# Tuning a minibinder against an SDR family oxidoreductase

The target is an NAD(P)-dependent oxidoreductase of the SDR family, possibly just one domain of the protein.

Target sequence: MTFPVLEGKVAIVTGAPMGMGESTAKLFAEAKAKVVIADFNEEKGCQVAEEIKAAGGEATFVKVDISNSEQVQEMVTFTVETYGKRVATQNMSTVT

The binder is a 63-residue miniprotein.

Starting sequence: SSYEVIVVYRGRLLVPASPDDPRLVNSDNAARYSTRRAAVRMGRRVLRAYPDVRPENVWILRN

Here is the predicted structure of the unmutated complex.
Amino acid sequence: MTFPVLEGKVAIVTGAPMGMGESTAKLFAEAKAKVVIADFNEEKGCQVAEEIKAAGGEATFVKVDISNSEQVQEMVTFTVETYGKRVATQNMSTVT
Amino acid sequence: SSYEVIVVYRGRLLVPASPDDPRLVNSDNAARYSTRRAAVRMGRRVLRAYPDVRPENVWILRN
């Protein structure tokens, strides 16, 4: 039922070890994205990545302190440089 | 480049029904926008039309 609308794209998902981030990462993988799980919690982040791969999707984990804007920027730059220009980003203004 | 709007809504990946229609539908035919700003404007329309969609559920995709 999920169309492959993200095929050929890389999606960087934060908050994936918990709740909505995990659900988003799995939905994106079903839509054929390569999912980069970017979070500080390595144990849970790796677990989600492995669950996605076990379901036939593509995922990897990158440990990052999401409260550190320099680390987040470096991770985004690395992802674009490594995996290409088809990167889905969260961009709507949030109350943070 | 072109841009698309993808929305995570109630456990599904949905898209605006057309370039000028913020209704969310399950479709493989996502509208394309020539600028990021145009895609963001559609994202804001979706947020107004669907109060239970949060800003972090709206994704802008660059092709």
């Amino acid at each position: 039922m999920t169309f492959p609308v993200l095929e050929g794209k890389v999606a960087i998902v934060t908050g994936a070890p918990m709740g909505m981030g995990e659900s988003t990462a799995k939905l994106f993988a079903e839509a054929k994205a390569k999912v980069v799980i970017a979070d500080f919690n390595e144990e849970k982040g790796c677990q989600v990545a492995e669950e996605i791969k076990a379901a036939g999707g593509e995922a990897t984990f990158v440990k990052v302190d999401i409260s550190n804007s320099e680390q987040v920027q470096e991770m985004v730059t690395f992802t674009v440089e490594t995996y290409g220009k088809r990167v889905a980003t969260q961009n709507m203004s949030t109350v943070t | 480049s072109s841009y698309e709007v993808i929305v995570v809504y109630r456990g599904r990946l949905l898209v605006p029904a057309s370039p000028d229609d913020p209704r969310l539908v399950n479709s493989d035919n996502a509208a394309r926008y020539s600028t990021r700003r145009a895609a963001v404007r559609m994202g804001r329309r979706v947020l107004r039309a669907y109060p239970d969609v949060r800003p972090e559920n709206v994704w802008i995709l660059r092709n």

The site takes in the target's N-terminal loop, the strand carrying K9, a helical face with T24, L27 and F28, and the C-terminal stretch from R86 to T96. Every structure and outcome here is a computed prediction, not a laboratory measurement. Each mutant is built on and compared with the current lead, initially the starting design, and all changes are in the binder.

## 1. N26K, R54F, W59Q, I60F

The predicted consequence of these changes is a large loss of binding. No reliable complex emerges. In the starting design, binder W59 lies against target V13, T24, F28 and A88 to Q90, while binder N26 hydrogen-bonds to the target's M1 backbone. Losing the broad tryptophan ring is a plausible cause, though it is not tested alone.

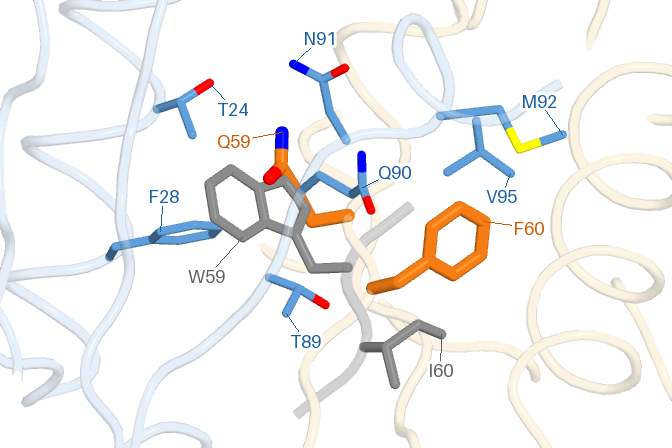
W59Q and I60F near target T24, F28 and T89 to M92, with old side chains gray, new ones orange and target residues blue. Dashes in these pictures mark polar contacts in a single prediction; the text goes by what most predictions agree on, which may be fewer bonds.

## 2. L61D

With L61D in place, predicted binding is stronger. On the binder's third strand, leucine packed against target L6, K9 and A88. Aspartate instead forms a salt bridge with K9 and a hydrogen bond to target T89, so a small acid seems to suit this polar spot. Binder R36, V40 and P55 also gain contacts with target Q90, V95 and M92, respectively. This mutant becomes the current lead.

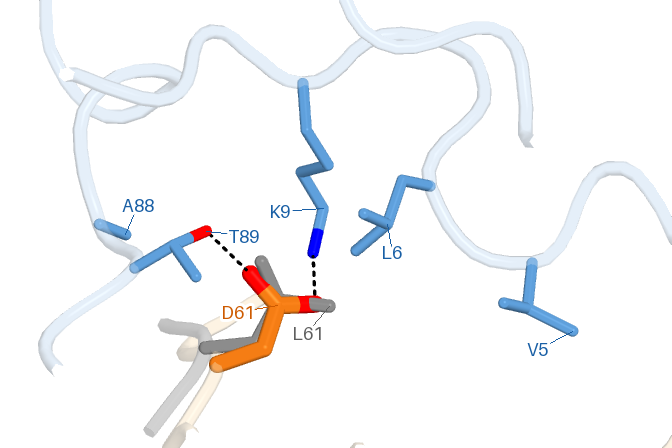
L61D beside target L6, K9, A88 and T89.

## 3. L13H, R36I, G43T, D61E

If these changes are introduced, binding is expected to weaken sharply. There is no dependable pose to inspect. Histidine brings polarity where binder L13 met target L27 and F28, isoleucine cannot make the R36 hydrogen bond to target Q90, and glutamate lengthens the acid facing target K9. Any of these could contribute.

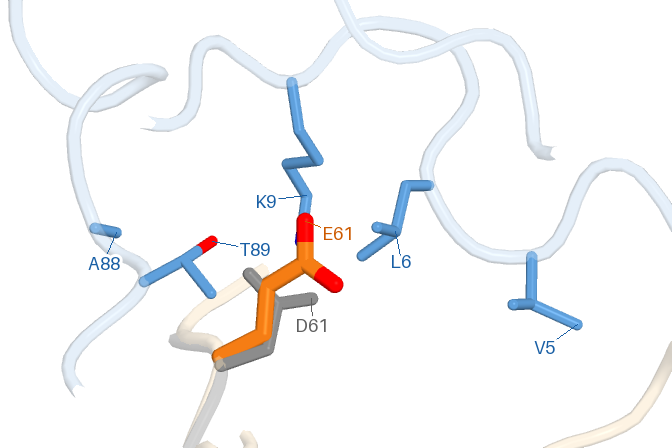
D61E, laid onto the earlier design's pose, near target K9, A88 and T89.

## 4. V58N

The thing to know about V58N is that it greatly weakens the predicted interaction. This change alone leaves no credible complex. Binder V58, on the third strand, both packs against target M92 and shares a backbone hydrogen bond with it. Asparagine is polar and favors strands less than valine, so it probably undermines both roles.

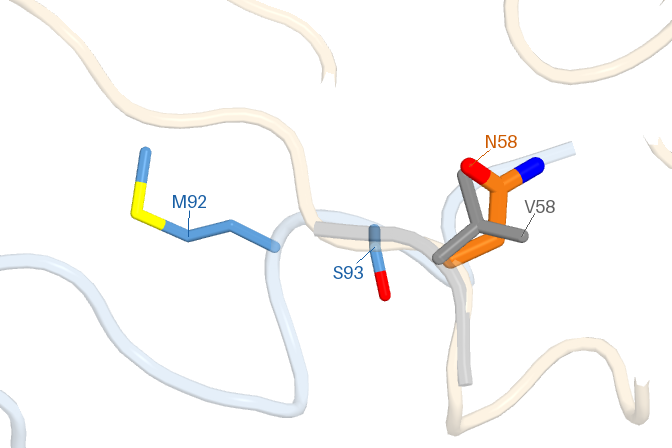
V58N next to target M92 and S93.

## 5. L13M, R36K, V40A, V58I

For complex formation, this set means a predicted loss. Binder M13 keeps leucine's contacts with target L27 and F28 and adds F3, P4 and A31. But the binder's helix lets go: K36 and A40 no longer hold target Q90 and V95. Binder I58 shifts its backbone bond from target M92 to N91, and binder P55 loses M92 too. These losses may outweigh the methionine's wider reach.

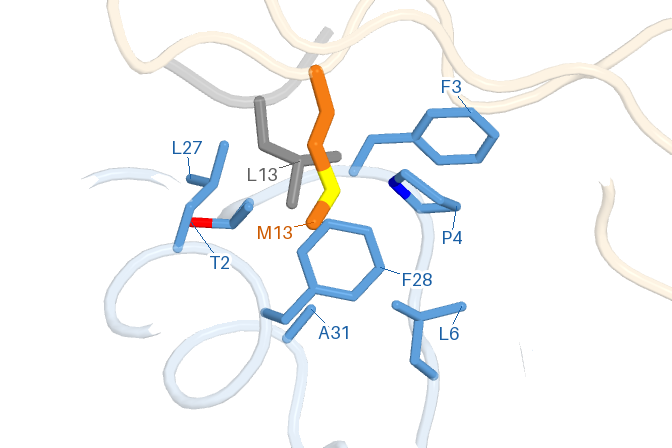
L13M among target F3, P4, L27, F28 and A31.

## 6. V8Q, S27A, R44Q, D61G

With these substitutions, modelled binding is far weaker. The binder finds no convincing placement. Glycine removes the acid that paired with target K9, and glutamine at binder position 8 puts a polar group near target L27 and F28. Binder R44, which bonded to the target's T96 backbone, is also replaced. The missing salt bridge is only one suspect.

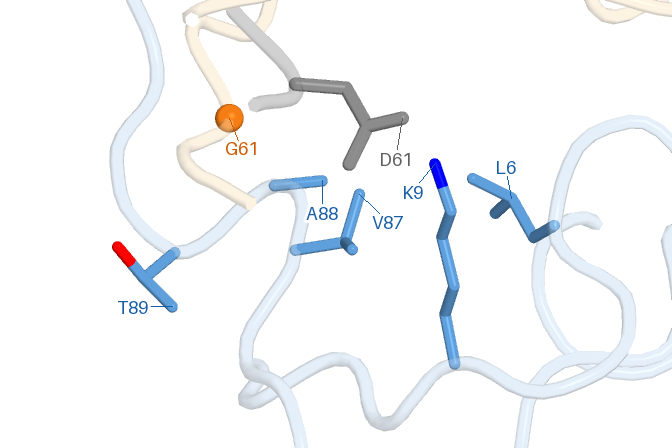
D61G near target K9, A88 and T89.

## 7. R10G, P16L, N26M, P55R

If these changes go in, binding is predicted to improve. Binder loop positions 10 and 16 make no lasting contact before or after, and M26 gives up asparagine's bond to target M1. Where proline had a backbone bond with target M92, binder R55 hydrogen-bonds to the backbones of both M92 and V95, a task suited to arginine's long reach.

Binder V8 also settles against target T24 and F28, while binder L13 trades target L27 for T2. R55 is an appealing explanation but is not isolated. All four changes pass into the current lead.

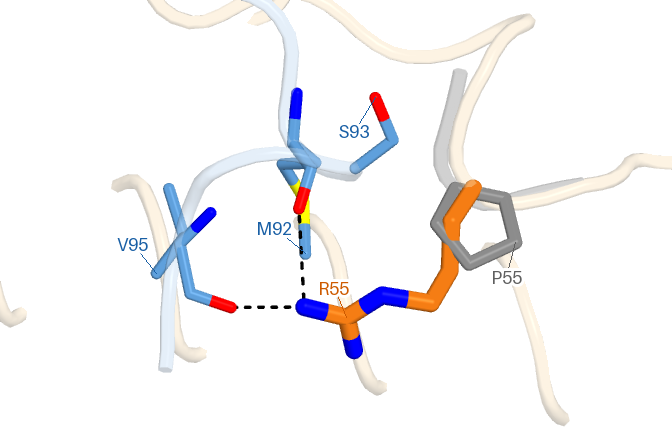
P55R alongside target M92, S93 and V95.

## 8. E4D

E4D leaves the predicted interaction essentially alone. Glutamate, on the binder's first strand, only grazed target V5 and K9, and the shorter aspartate makes no persistent contact. With little to lose here, the length of the acid seems unimportant. The current lead keeps E4.

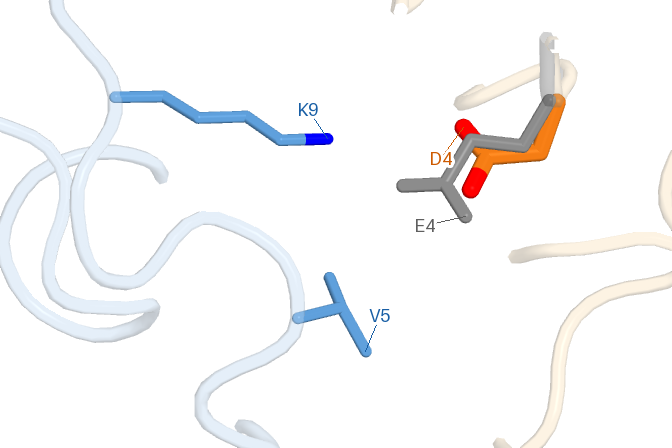
E4D near target V5 and K9.

## 9. P22T

P22T makes no real difference to predicted complex formation. Neither proline nor threonine in this binder loop engages the target. A salt bridge appears between binder E4 and target K9 without an accompanying gain, and the change is not kept.

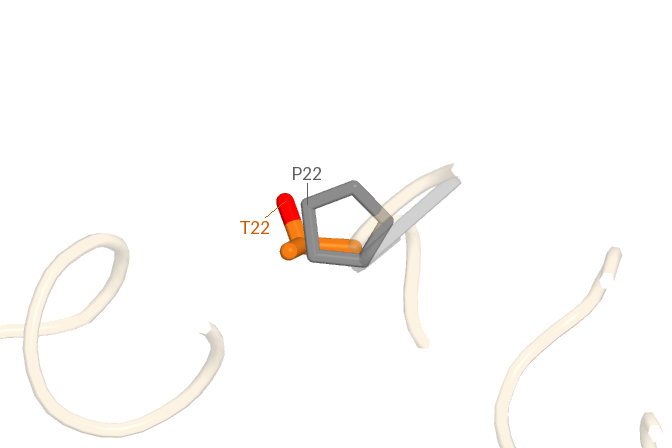
P22T, with no target residue close enough to be drawn.

## 10. R12N, S27Q, D28N, L47I

With this set in place, computed binding is weaker. Binder position 28 still packs on target F3, while positions 12, 27 and 47 still only brush the target. The visible loss is elsewhere, in the packing of binder R62 against target A88. The contacts do not show which change is responsible.

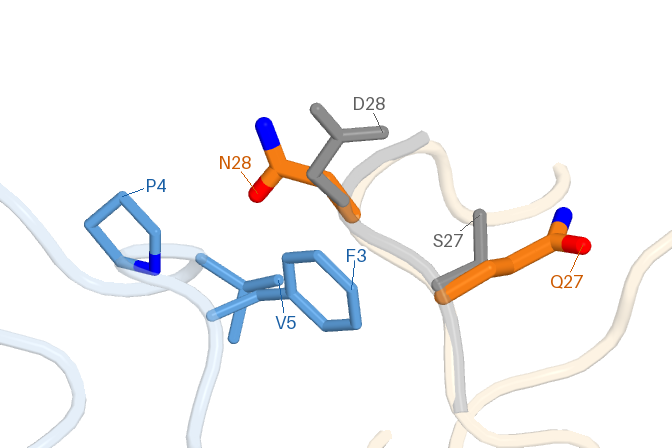
D28N and S27Q beside target F3, P4 and V5.

## 11. E4I, L13Y, D28H, R36E

If these substitutions are made, predicted binding falls steeply. No trustworthy complex remains. Tyrosine may be too bulky for the space binder L13 fills among target T2, V5 and F28. R36E also reverses the charge of the binder's partner for target Q90, so the cause stays open.

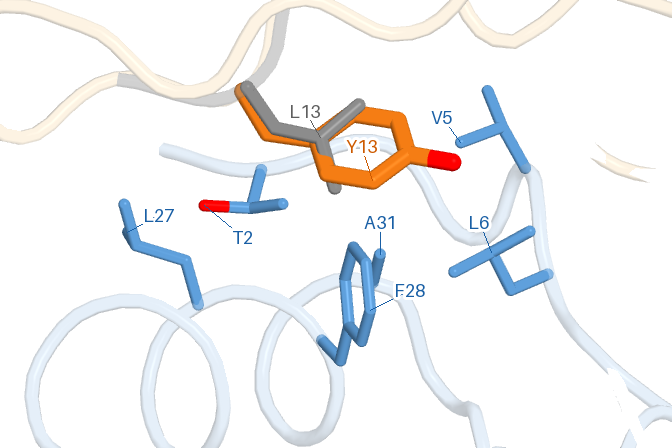
L13Y among target T2, V5, L27 and F28.

## 12. L13M

L13M on its own severely weakens the predicted interaction. Leucine, on the binder's second strand, rested on target T2, V5 and F28, and with methionine no reliable pose is found. Its compact, branched shape may matter more than hydrophobicity alone. Methionine did reach this surface in mutant 5, which also fared worse, so a simple failure to fit is unlikely.

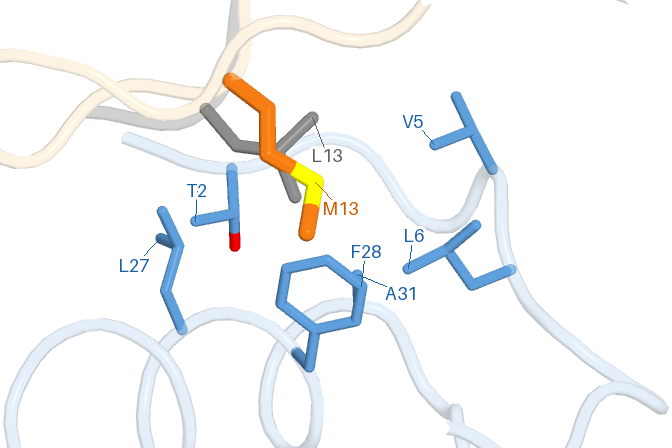
L13M near target T2, V5, L27 and F28.

## 13. S27G, R36K, V58T, I60V

The predicted consequence of this combination is a large loss. Yet the local contacts survive: binder K36 bonds to target Q90, and binder T58 and V60 keep their backbone bonds and their packing on target M92. Elsewhere, binder V8 leaves target T24 and F28, and binder R62 loses its bond to target K9. Less hydrophobic cover for M92 may contribute, but the contacts explain the drop only partly.

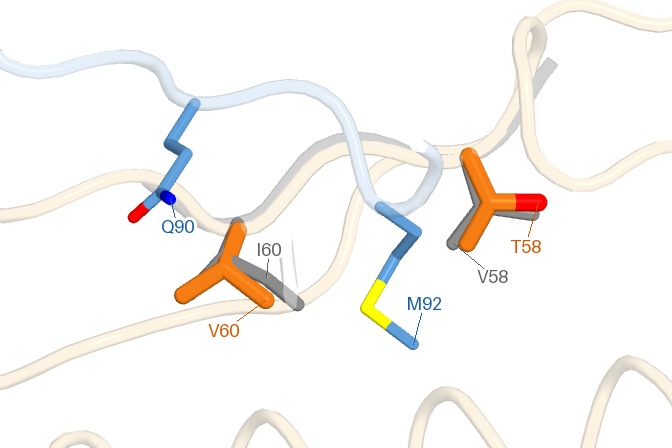
I60V and V58T against target Q90 and M92.

## 14. R44H

With R44H in place, predicted binding is about the same. On the binder's helix, arginine's hydrogen bond to the target's T96 backbone gives way to histidine packing on target M92, while binder V40 loses target V95. The exchange looks roughly even, and the current lead keeps R44.

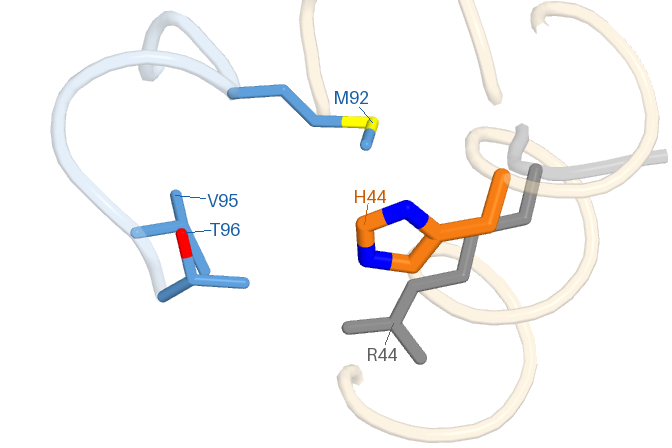
R44H near target M92, V95 and T96.

## 15. D28R

If D28R is introduced, binding is expected to stay much as it is. Both side chains pack against target F3 from a binder loop, and binder I6 picks up target L6. Tolerance of a full charge reversal suggests that charge matters little here. D28 stays.

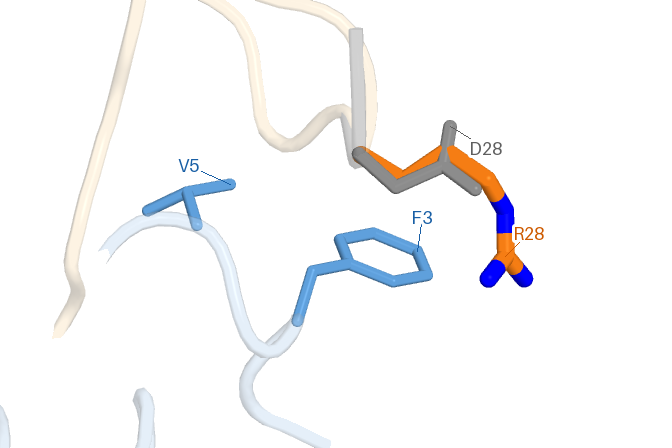
D28R beside target F3 and V5.

## 16. E4Q, V8L, L13M, R62Y

This set greatly weakens the modelled interaction. Binder L8 and M13 actually touch more of the target's helix, both adding L27, and Q4 remains peripheral. However, binder Y62 lacks arginine's bond to the target's K85 backbone and its packing on A88. Binder E56 and N63 also lose bonds to target N91 and K9. Extra hydrophobic contact apparently does not compensate, and L13M was already harmful alone.

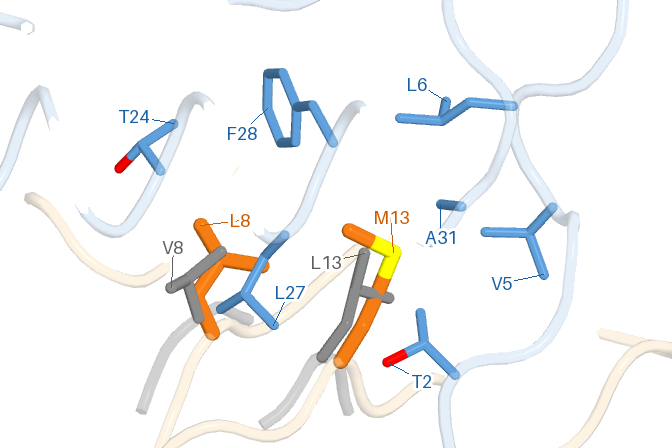
L13M and V8L against target T24, L27, F28 and A31.

## 17. E4Y, I6K, L13M, R36W

These changes bring a large predicted loss in complex formation. No well-defined pose results. L13M could account for that by itself. In addition, binder K6 puts a charge near target V5, L6 and F28, and tryptophan displaces the arginine that bonded to target Q90.

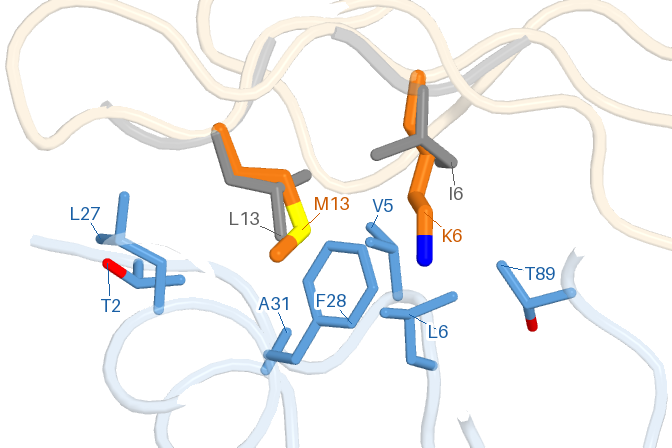
L13M and I6K, laid onto the earlier design's pose, near target V5, L6, L27 and F28.

## 18. E4D, V5I, R12K, M42K

With these changes in place, predicted binding is stronger. Binder D4 forms a salt bridge with target K9, which glutamate only grazed, and binder I6 packs on target L6. Binder positions 5 and 42 stay clear of the target, and position 12 still just skims target L27.

There are costs: binder L13 loses target V5, binder D61 and R62 lose hydrogen bonds to target T89 and K9, and R62 sits near the like-charged target R86. Since E4D alone was neutral, the gain seems to need one or more of the other changes. All four are kept.

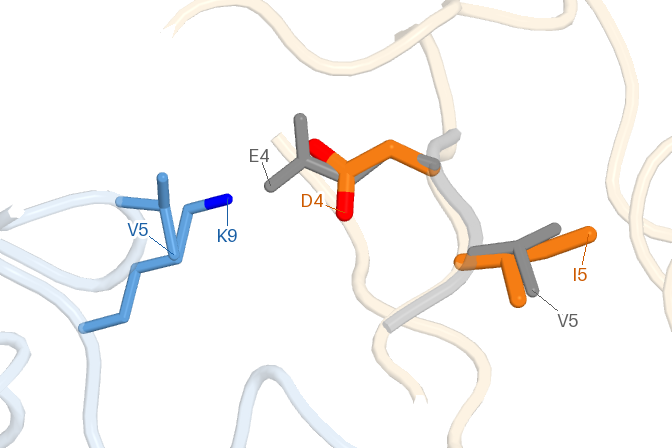
E4D and V5I near target V5 and K9.

## The final design

Mutant 18 is the best overall, with a confidently modelled interface and predicted binding far stronger than at the start. It combines L61D with the changes of mutants 7 and 18.

Final sequence: SSYDIIVVYGGKLLVLASPDDPRLVMSDNAARYSTRRAAVRKGRRVLRAYPDVRRENVWIDRN

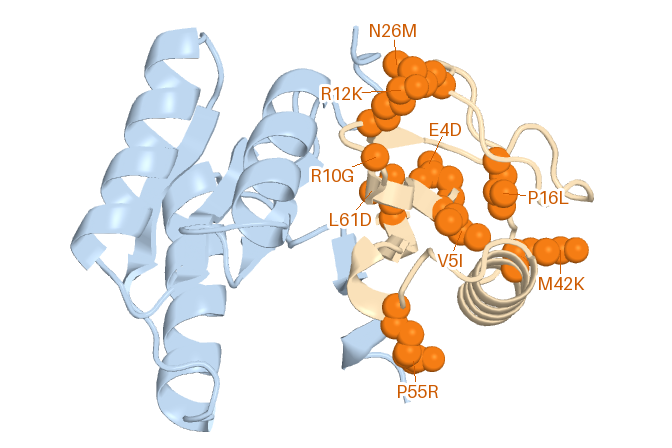
The whole final complex, with the target pale blue, the binder pale orange and side chains that differ from the start as orange spheres.

## What this target wants

The predictions favor a binder strand that pairs with the target's C-terminal stretch, binder V58, I60 and R62 bonding backbone to backbone with target M92, Q90 and A88. Hydrophobic, β-branched side chains at 58 and 60 cover M92, and the large ring of W59 reaches target T24 and F28. Binder V8 and L13 complete that hydrophobic patch, with leucine preferred at 13.

Target K9 favors a short acid at binder position 61, the best-supported single gain, joined by binder D4 and N63. Binder R36 and R55 supply long hydrogen-bond donors for target Q90 and the M92 and V95 backbones, though neither is tested alone. Binder positions 22, 28 and 44 tolerate the single changes tried.

The predictions argue most clearly against asparagine at 58 and methionine at 13. Removing W59 or D61 also looks risky, on evidence from combined changes only. Broader hydrophobic contact appears to be a poor trade when the strand pairing or the bonds to target K9 suffer.